# Mutating a minibinder against a bacterial macro domain-containing protein

The target is a bacterial macro domain-containing protein.

Target sequence: MTIEFVQGDLLDAPVEALVNAVNTVGVMGKGIALQFKNRFPQNMAAYSKACKSGLVNVGKVYVTETNLLVGPRWIINFPTKKHWRDNSQIEWIELGLQDLKSFIMRNAVKSIAIPALGAGNGGLDWRKQVKPIVAAALADLKEIDILVYEPLATG

Starting minibinder: MSFEEVIKARQEQVRLLEDLLAGSRRAHREAVERHRREGTEASGRRARAKLRLVIFFGRNLERYRRAVPANPRGAVPSEAEVAALRRVGRQ

Predicted complex (target, then binder):
């Protein structure tokens, strides 16, 4: 089994690539995106500039390298919304996952941590809608260590 | 930062990674033994999680040792980077 569903702090995942859920406007203001802004300011700067240039669009990932001597190599900005006030759409998650798979294969990514794409602030149902889509889309990635971080259960 | 300070900082970073790797190897052995006794999905997930740390710290140690930066000062991780490694090691 190459996919494991876990809980915890994605930013501390022991992996090569961290996926960040973003909008296409260029703001990392809440939730996990705010944590990415604070932790990886070079990624934030590049992402913001790319958004202004129209290079960040739903259905495609926008990737930066950290250039860290230790820790993750890639930050993969995955658009789940157009504007932060909007809801996510399942189609954007499906298309983004196909582009994510292409990046993984082209770059020989061996380990990756993925958040609950579109489910938190995006309004999609994690268990009924997003989780099955993520599992199905990534099922054929053999020999890749995939950690999918689920939303925390209340209580 | 002087040349001597860079060498010392690099040695300290290698020692940190070696300690984290050794600790993760011990934790992995313990988790495997526990899983052998318990045989649950939770104990299996724990053992896989500890193996993941072994692989992560092993690869980071190898990468760090091979890194001979053109700028020696760039071979010293920030305090934030060190703190992140320690947080990962506590998982």
């Amino acid at each position: 089994m190459t996919i494991e569903f876990v809980q915890g702090d994605l930013l501390d995942a022991p992996v090569e690539a961290l996926v960040n859920a973003v909008n296409t406007v260029g703001v990392m203001g809440k939730g996990i995106a705010l944590q990415f802004k604070n932790r990886f300011p070079q990624n934030m700067a590049a992402y913001s500039k790319a958004c202004k240039s129209g290079l960040v669009n739903v259905g495609k990932v926008y990737v930066t390298e950290t250039n860290l001597l230790v820790g993750p190599r890639w930050i993969i900005n995955f658009p789940t919304k157009k504007h932060w006030r909007d809801n996510s759409q399942i189609e954007w998650i499906e298309l983004g996952l196909q582009d994510l798979k292409s990046f993984i294969m082209r770059n020989a990514v061996k380990s990756i941590a993925i958040p609950a794409l579109g489910a938190g602030n995006g309004g999609l149902d994690w268990r009924k809608q997003v989780k099955p889509i993520v599992a199905a889309a990534l099922a054929d990635l053999k020999e890749i260590d995939i950690l999918v971080y689920e939303p925390l259960a209340t209580g | 930062m002087s040349f001597e300070e860079v060498i010392k900082a690099r040695q300290e970073q290698v020692r940190l990674l070696e300690d984290l790797l050794a600790g993760s190897r011990r934790a992995h052995r313990e988790a495997v033994e526990r899983h052998r006794r318990e045989g649950t999905e939770a104990s299996g997930r724990r053992a896989r999680a500890k193996l993941r740390l072994v692989i992560f710290f092993g690869r980071n140690l190898e990468r760090y040792r091979r890194a001979v930066p053109a700028n020696p000062r760039g071979a010293v991780p920030s305090e934030a980077e060190v703190a992140a490694l320690r947080r990962v090691g506590r998982q």

All structures and binding outcomes described here are computed predictions, not measurements.

## Round 1: Arg63→Tyr

When Arg63→Tyr is applied to the binder, contact with the target should persist about unchanged. Arg63, in helix 2, hydrogen-bonds to the backbone of target Leu69 and Gly71, whereas tyrosine rests against Leu69. Aromatic packing may compensate for the lost polar bonds. The starting design remains the baseline.

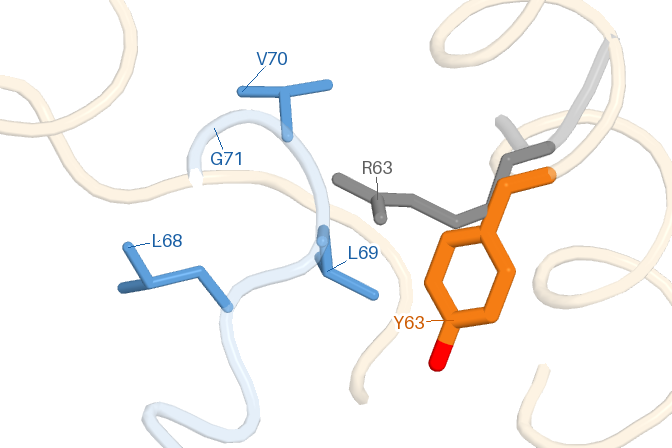
Arg63→Tyr beside target Leu68 to Gly71, with the old side chain gray, the new one orange and target residues blue. Only one of the repeated predictions is pictured each time, with dashes for its possible hydrogen bonds; the description keeps to bonds found in a majority of the models.

## Round 2: Leu85→Ala + Arg87→Gln

Predicted affinity after Leu85→Ala + Arg87→Gln is about the same. In helix 3, alanine keeps leucine's contact with target Val70. Glutamine gives up a salt bridge to target Asp12 but also removes a positive charge near target Arg39.

The binder shifts, bringing its Gln13 and Leu17 against target Leu69, while its Arg48 and Asn60 lose their links to target Glu4 and Gly71, respectively. Gains and losses appear to balance, and neither mutation is kept.

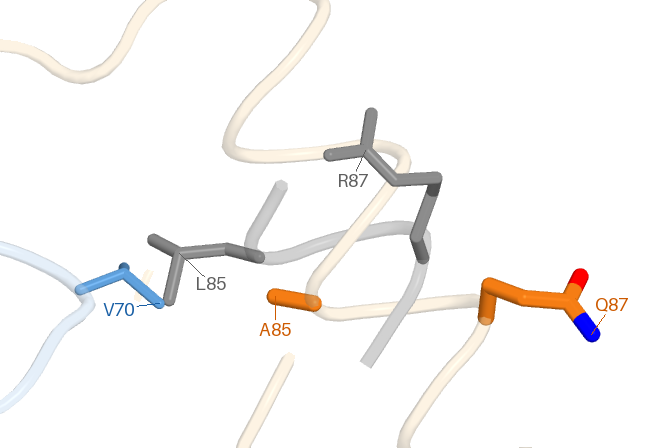
Leu85→Ala + Arg87→Gln with target Val70, the old binder superimposed on the new pose.

## Round 3: Arg29→Ile

Given Arg29→Ile, binding is expected to improve. Neither residue makes lasting contact with the target from this position in helix 1, so the contacts do not explain the gain. An effect on the binder's own fold is possible. Ile29 enters the baseline.

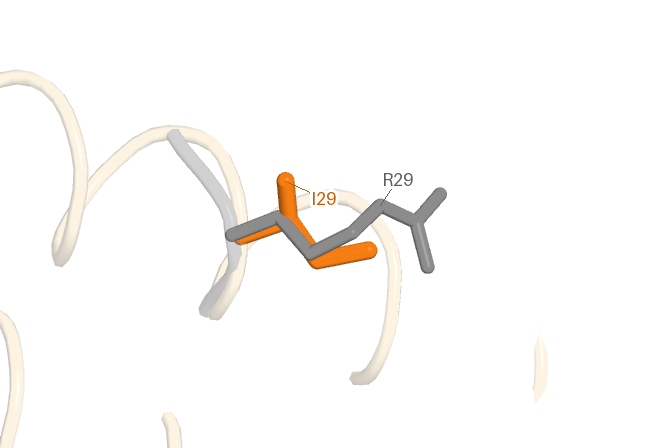
Arg29→Ile, with no target residue near enough to be drawn.

## Round 4: Arg52→Met

Arg52→Met is expected to weaken the complex greatly. From helix 2, arginine forms salt bridges with target Glu4 and Asp145 and lies against Leu147, all on strands. With methionine, the binder cannot be placed reliably on the target. Lost charge pairing may matter in this baseline, but without a dependable structure the cause is uncertain. Arg52 stays.

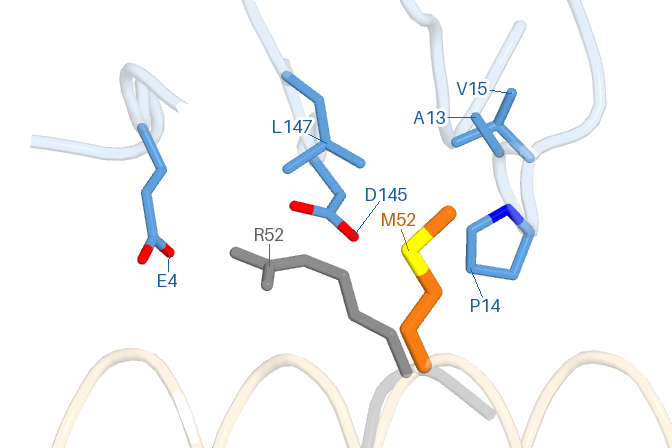
Arg52→Met superimposed on the earlier pose, near target Glu4, Pro14, Asp145 and Leu147.

## Round 5: Arg63→Val

With Arg63→Val, predicted binding weakens sharply. The baseline arginine hydrogen-bonds to the backbone of target Gly71, and the variant has no trustworthy bound arrangement. Since tyrosine is tolerated without that bond, the likelier problem is valine's short reach, or its β-branched shape, which suits helices poorly. The mutation is dropped.

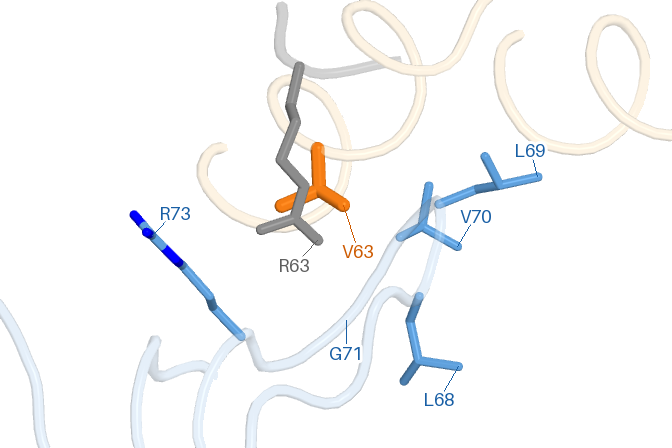
Arg63→Val overlaid on the earlier pose, with target Leu68 to Gly71 and Arg73.

## Round 6: Ala84→Phe

When Ala84→Phe is applied, the modelled interaction with the target should strengthen. Alanine, in helix 3, has no stable partner, while phenylalanine reaches target Asp12, Gly71 and Pro72. Glycine's exposed backbone and proline's ring are good surfaces for an aromatic group, so the larger side chain probably fills unused space. Elsewhere, binder Arg52 gains contact with target Pro14, and binder Phe56 leaves target Gly71. Phe84 joins Ile29 in the baseline.

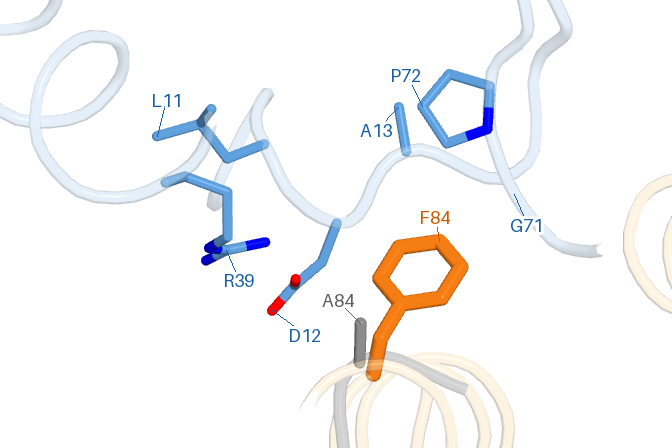
Ala84→Phe among target Leu11, Asp12, Ala13, Arg39, Gly71 and Pro72.

## Round 7: Phe56→Leu

Computed affinity after Phe56→Leu is greatly reduced. The helix 2 phenylalanine lies against target Pro14 and Val15, but leucine meets Glu16 and Gly71 as the binder changes position. Binder Asn60 and Arg63 lose hydrogen bonds to the target backbone, despite new packing elsewhere on target Leu69 and Val70. The ring's shape seems to seat the helix in a way that hydrophobicity alone cannot. Phe56 is retained.

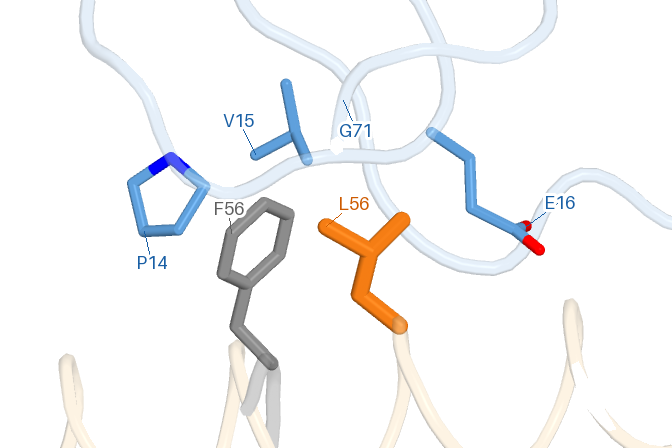
Phe56→Leu with target Pro14, Val15, Glu16 and Gly71.

## Round 8: Arg52→His

Arg52→His is expected to leave the complex about as stable as before. Histidine still touches target Asp145 and Leu147, but loses Pro14 and the salt bridges to Glu4 and Asp145. Those bridges therefore look dispensable here. The contrast with methionine could reflect either the side chain or the support now supplied by binder Phe84. The baseline is unchanged.

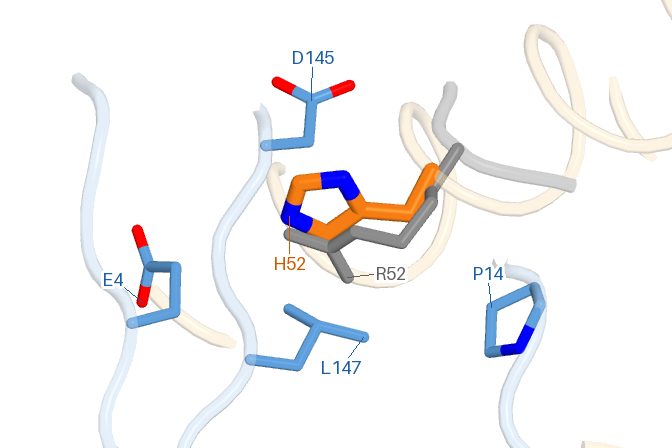
Arg52→His with target Glu4, Pro14, Asp145 and Leu147.

## Round 9: Gly58→Ala + Phe84→His

With Gly58→Ala + Phe84→His, predicted binding holds roughly steady. Position 58, in helix 2, has no persistent target contact in either form. His84 keeps target Pro72 but releases Asp12 and Gly71, and binder Arg52 loses target Pro14 and its Asp145 salt bridge. A ring against the proline may suffice, or alanine may stabilize the helix and offset a loss. The pair cannot distinguish these readings and is not carried forward.

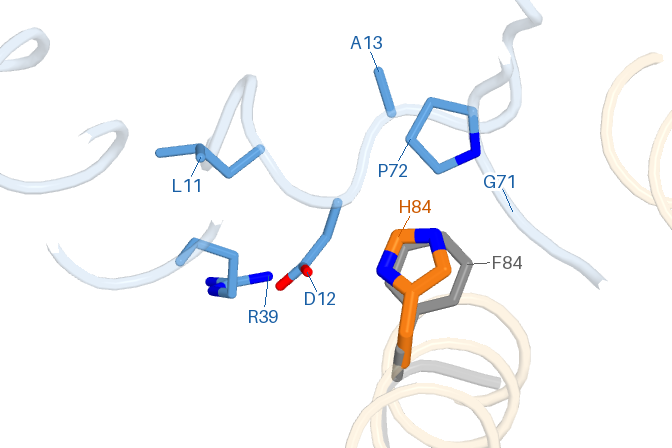
Phe84→His near target Asp12, Arg39, Gly71 and Pro72.

## Round 10: Asn60→Ser

When Asn60→Ser is applied, computed binding should stay much the same. Asparagine, in helix 2, touches target Val70 and hydrogen-bonds to the Gly71 backbone, and the shorter serine does neither. Binder Arg52 also loosens as in the previous round. A surface hydrogen bond competes with water, which may explain why losing it costs so little. The baseline keeps Asn60.

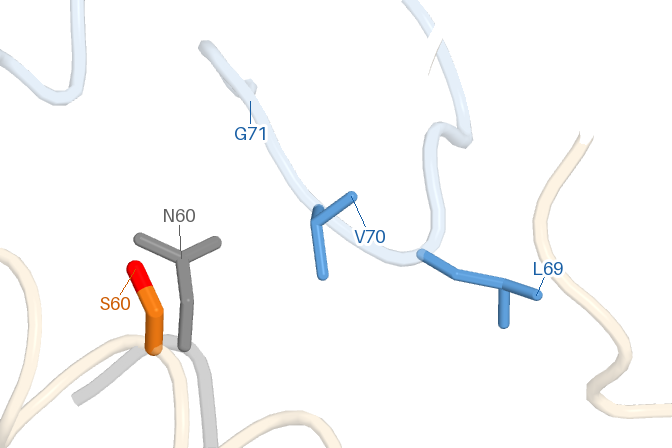
Asn60→Ser beside target Leu69, Val70 and Gly71.

## Round 11: Arg52→Pro

Predicted affinity after Arg52→Pro is reduced. Proline forms none of arginine's salt bridges and only grazes target Pro14 and Leu147, although binder Phe56 and Val88 gain some packing. Histidine lacks the bridges too, so a more plausible cause is strain in helix 2, where proline cannot donate a backbone hydrogen bond. The mutation is set aside.

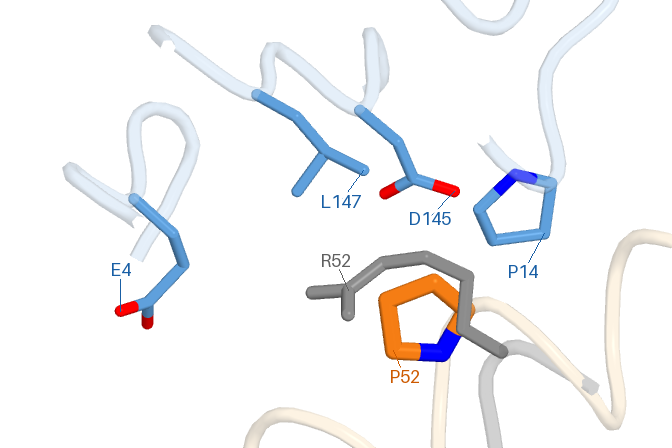
Arg52→Pro with target Glu4, Pro14, Asp145 and Leu147.

## Round 12: Arg10→Gln + Pro77→Met

Given Arg10→Gln + Pro77→Met, the prediction is for improved binding. Position 10, in helix 1, makes no sustained target contact before or after. Pro77, in a binder loop, makes none either, but methionine reaches target Leu69 and Val70. Binder Arg52 meanwhile loses target Pro14 and its Asp145 salt bridge.

A flexible, nonpolar side chain suits the target's hydrophobic loop, though the gain cannot be assigned to either mutation alone. Both enter the baseline.

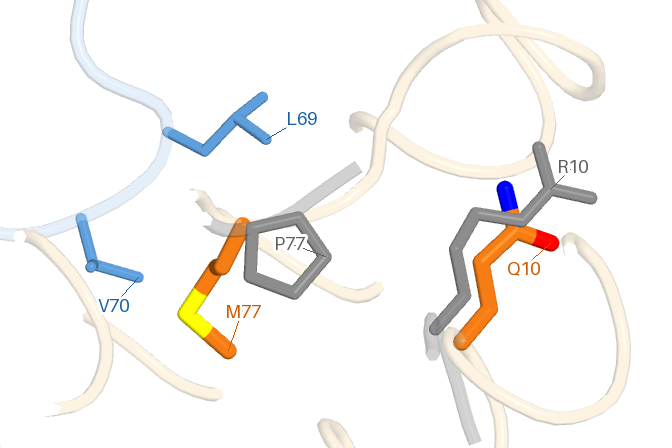
Arg10→Gln + Pro77→Met, with target Leu69 and Val70.

## Round 13: Arg52→Tyr

Arg52→Tyr is expected to leave the strength of the complex essentially unchanged. In this baseline, arginine lies against target Met1, Asp145 and Leu147 without salt bridges. Tyrosine covers similar ground at Glu4, Asp145 and Leu147, apparently an even exchange. Binder Phe56 and Arg63 also pick up target Gly71 and Arg73, respectively. Tyrosine is not adopted.

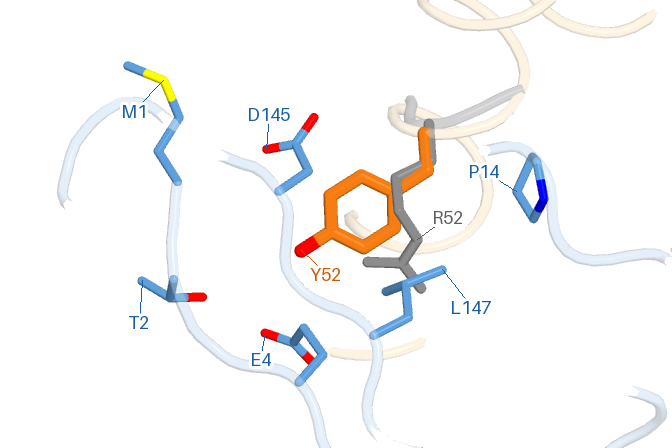
Arg52→Tyr among target Met1, Thr2, Glu4, Pro14, Asp145 and Leu147.

## Round 14: Glu81→Met + Val88→Tyr

With Glu81→Met + Val88→Tyr, both in helix 3, modelled binding weakens severely. Glu81 touches target Leu68 and Val70 and hydrogen-bonds to the Leu69 backbone, while methionine keeps only Val70. Val88 merely brushes target Asp12 and Pro14, whereas tyrosine presses against them and bonds to the backbone of Asp12 and Ala13.

New salt bridges form elsewhere, but binder Phe56, Arg63 and Phe84 lose interactions with target Val15, Leu69 and Gly71, respectively. Removing glutamate may loosen the hold on the target loop, or tyrosine's bulk may unsettle its neighbours. Neither mutation is tested alone, and both are discarded.

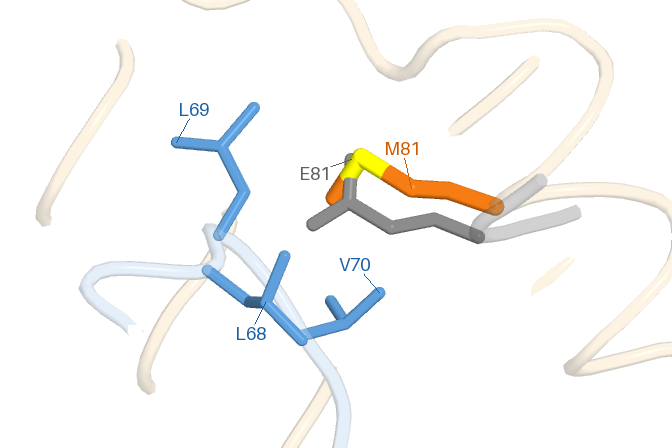
Glu81→Met beside target Leu68, Leu69 and Val70.

## Round 15: Arg48→His + Arg59→Ala

When Arg48→His + Arg59→Ala is applied to helix 2, predicted binding should remain about level. His48 replaces a salt bridge to target Glu4 with faint contact at Glu4 and Asp145, and Ala59 no longer reaches target Lys110. In possible compensation, binder Arg45 meets target Glu4, and binder Arg52 regains target Pro14 and its Asp145 salt bridge. The baseline stands.

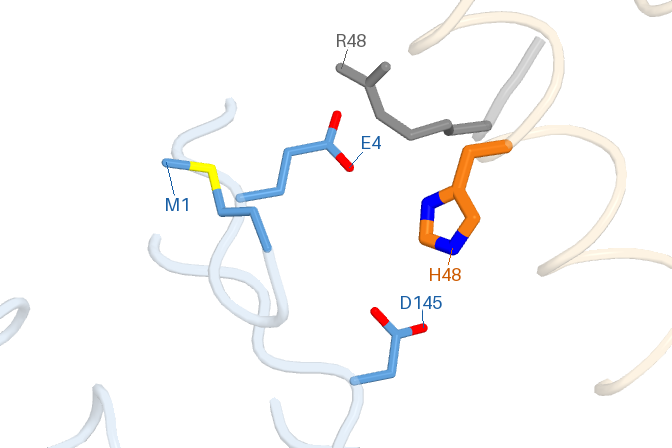
Arg48→His with target Met1, Glu4 and Asp145.

## Round 16: Arg52→Val

Computed affinity after Arg52→Val is about unchanged. Valine trades arginine's contacts with target Met1, Asp145 and Leu147 for Pro14, while binder Arg63 comes against the like-charged target Arg73. In this baseline, position 52 seems to need neither length nor charge. The mutation is not kept.

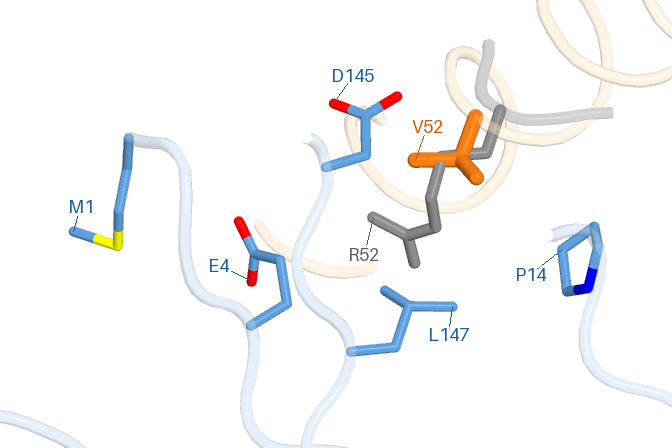
Arg52→Val with target Met1, Glu4, Pro14, Asp145 and Leu147.

## Round 17: Arg63→Val

Given Arg63→Val on the current baseline, binding is expected to diminish. Arginine now hydrogen-bonds to the backbone of target Leu68, Leu69 and Gly71 and lies along Leu69 and Val70. Valine scarcely reaches Leu69, and binder Phe56 and Arg59 lose target Val15 and Lys110, respectively. The penalty is milder than in round 5, perhaps because binder Met77 and Phe84 now hold the same target loop. Arg63 stays.

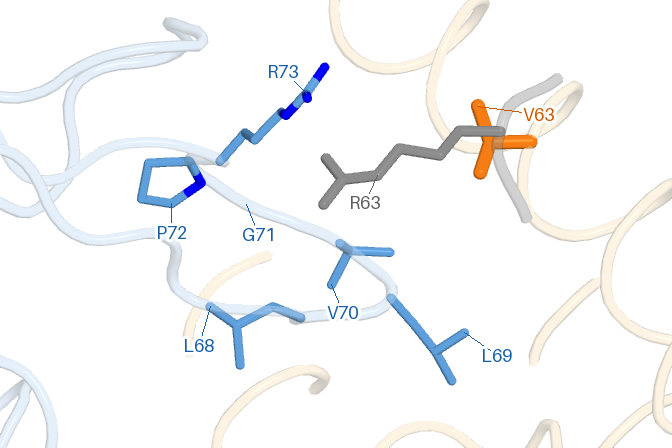
Arg63→Val alongside target Leu68 to Arg73.

## The resulting design: Arg10→Gln + Arg29→Ile + Pro77→Met + Ala84→Phe

The best design is the baseline set in round 12. It is predicted to bind far better than the starting minibinder, and its interface is modelled with confidence.

Final sequence: MSFEEVIKAQQEQVRLLEDLLAGSRRAHIEAVERHRREGTEASGRRARAKLRLVIFFGRNLERYRRAVPANPRGAVMSEAEVAFLRRVGRQ

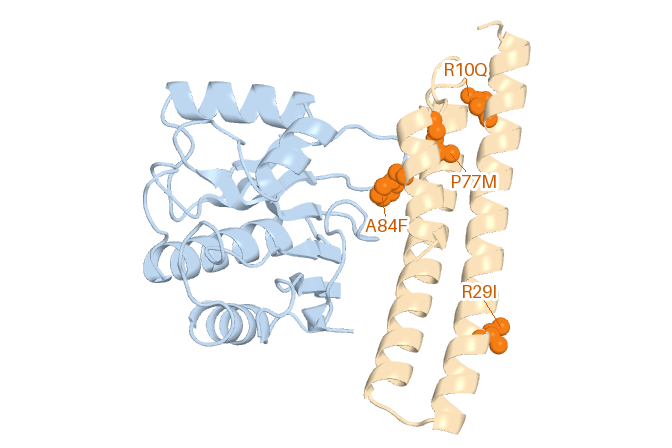
The whole final complex, with the target pale blue, the binder pale orange and side chains that differ from the start as orange spheres.

## What this target wants from a binder

The predictions favor a binder that holds the target's Leu68 to Pro72 loop together with its Asp12 to Val15 stretch. They prefer phenylalanine at binder position 56, against target Pro14 and Val15, and a ring at 84, against target Pro72. Position 63 appears to need a long side chain, either arginine to bond with the loop backbone or, in the starting design, tyrosine to lie against it. Met77 adds nonpolar contact and Glu81 a backbone hydrogen bond, though the evidence for each comes from paired mutations. Ile29 is favored for reasons the interface does not reveal.

Charge pairing with the target's strands seems less important. Once Phe84 is present, binder position 52 accepts histidine, tyrosine or valine, although methionine fares very poorly in an earlier baseline. Serine at 60 and the joint replacement of Arg48 and Arg59 are also tolerated.

The predictions argue against leucine at 56, valine at 63, proline at 52, and the combination of methionine at 81 with tyrosine at 88. Added bulk looks most useful where it reaches uncovered loop surface while leaving the existing hold on the target's backbone intact.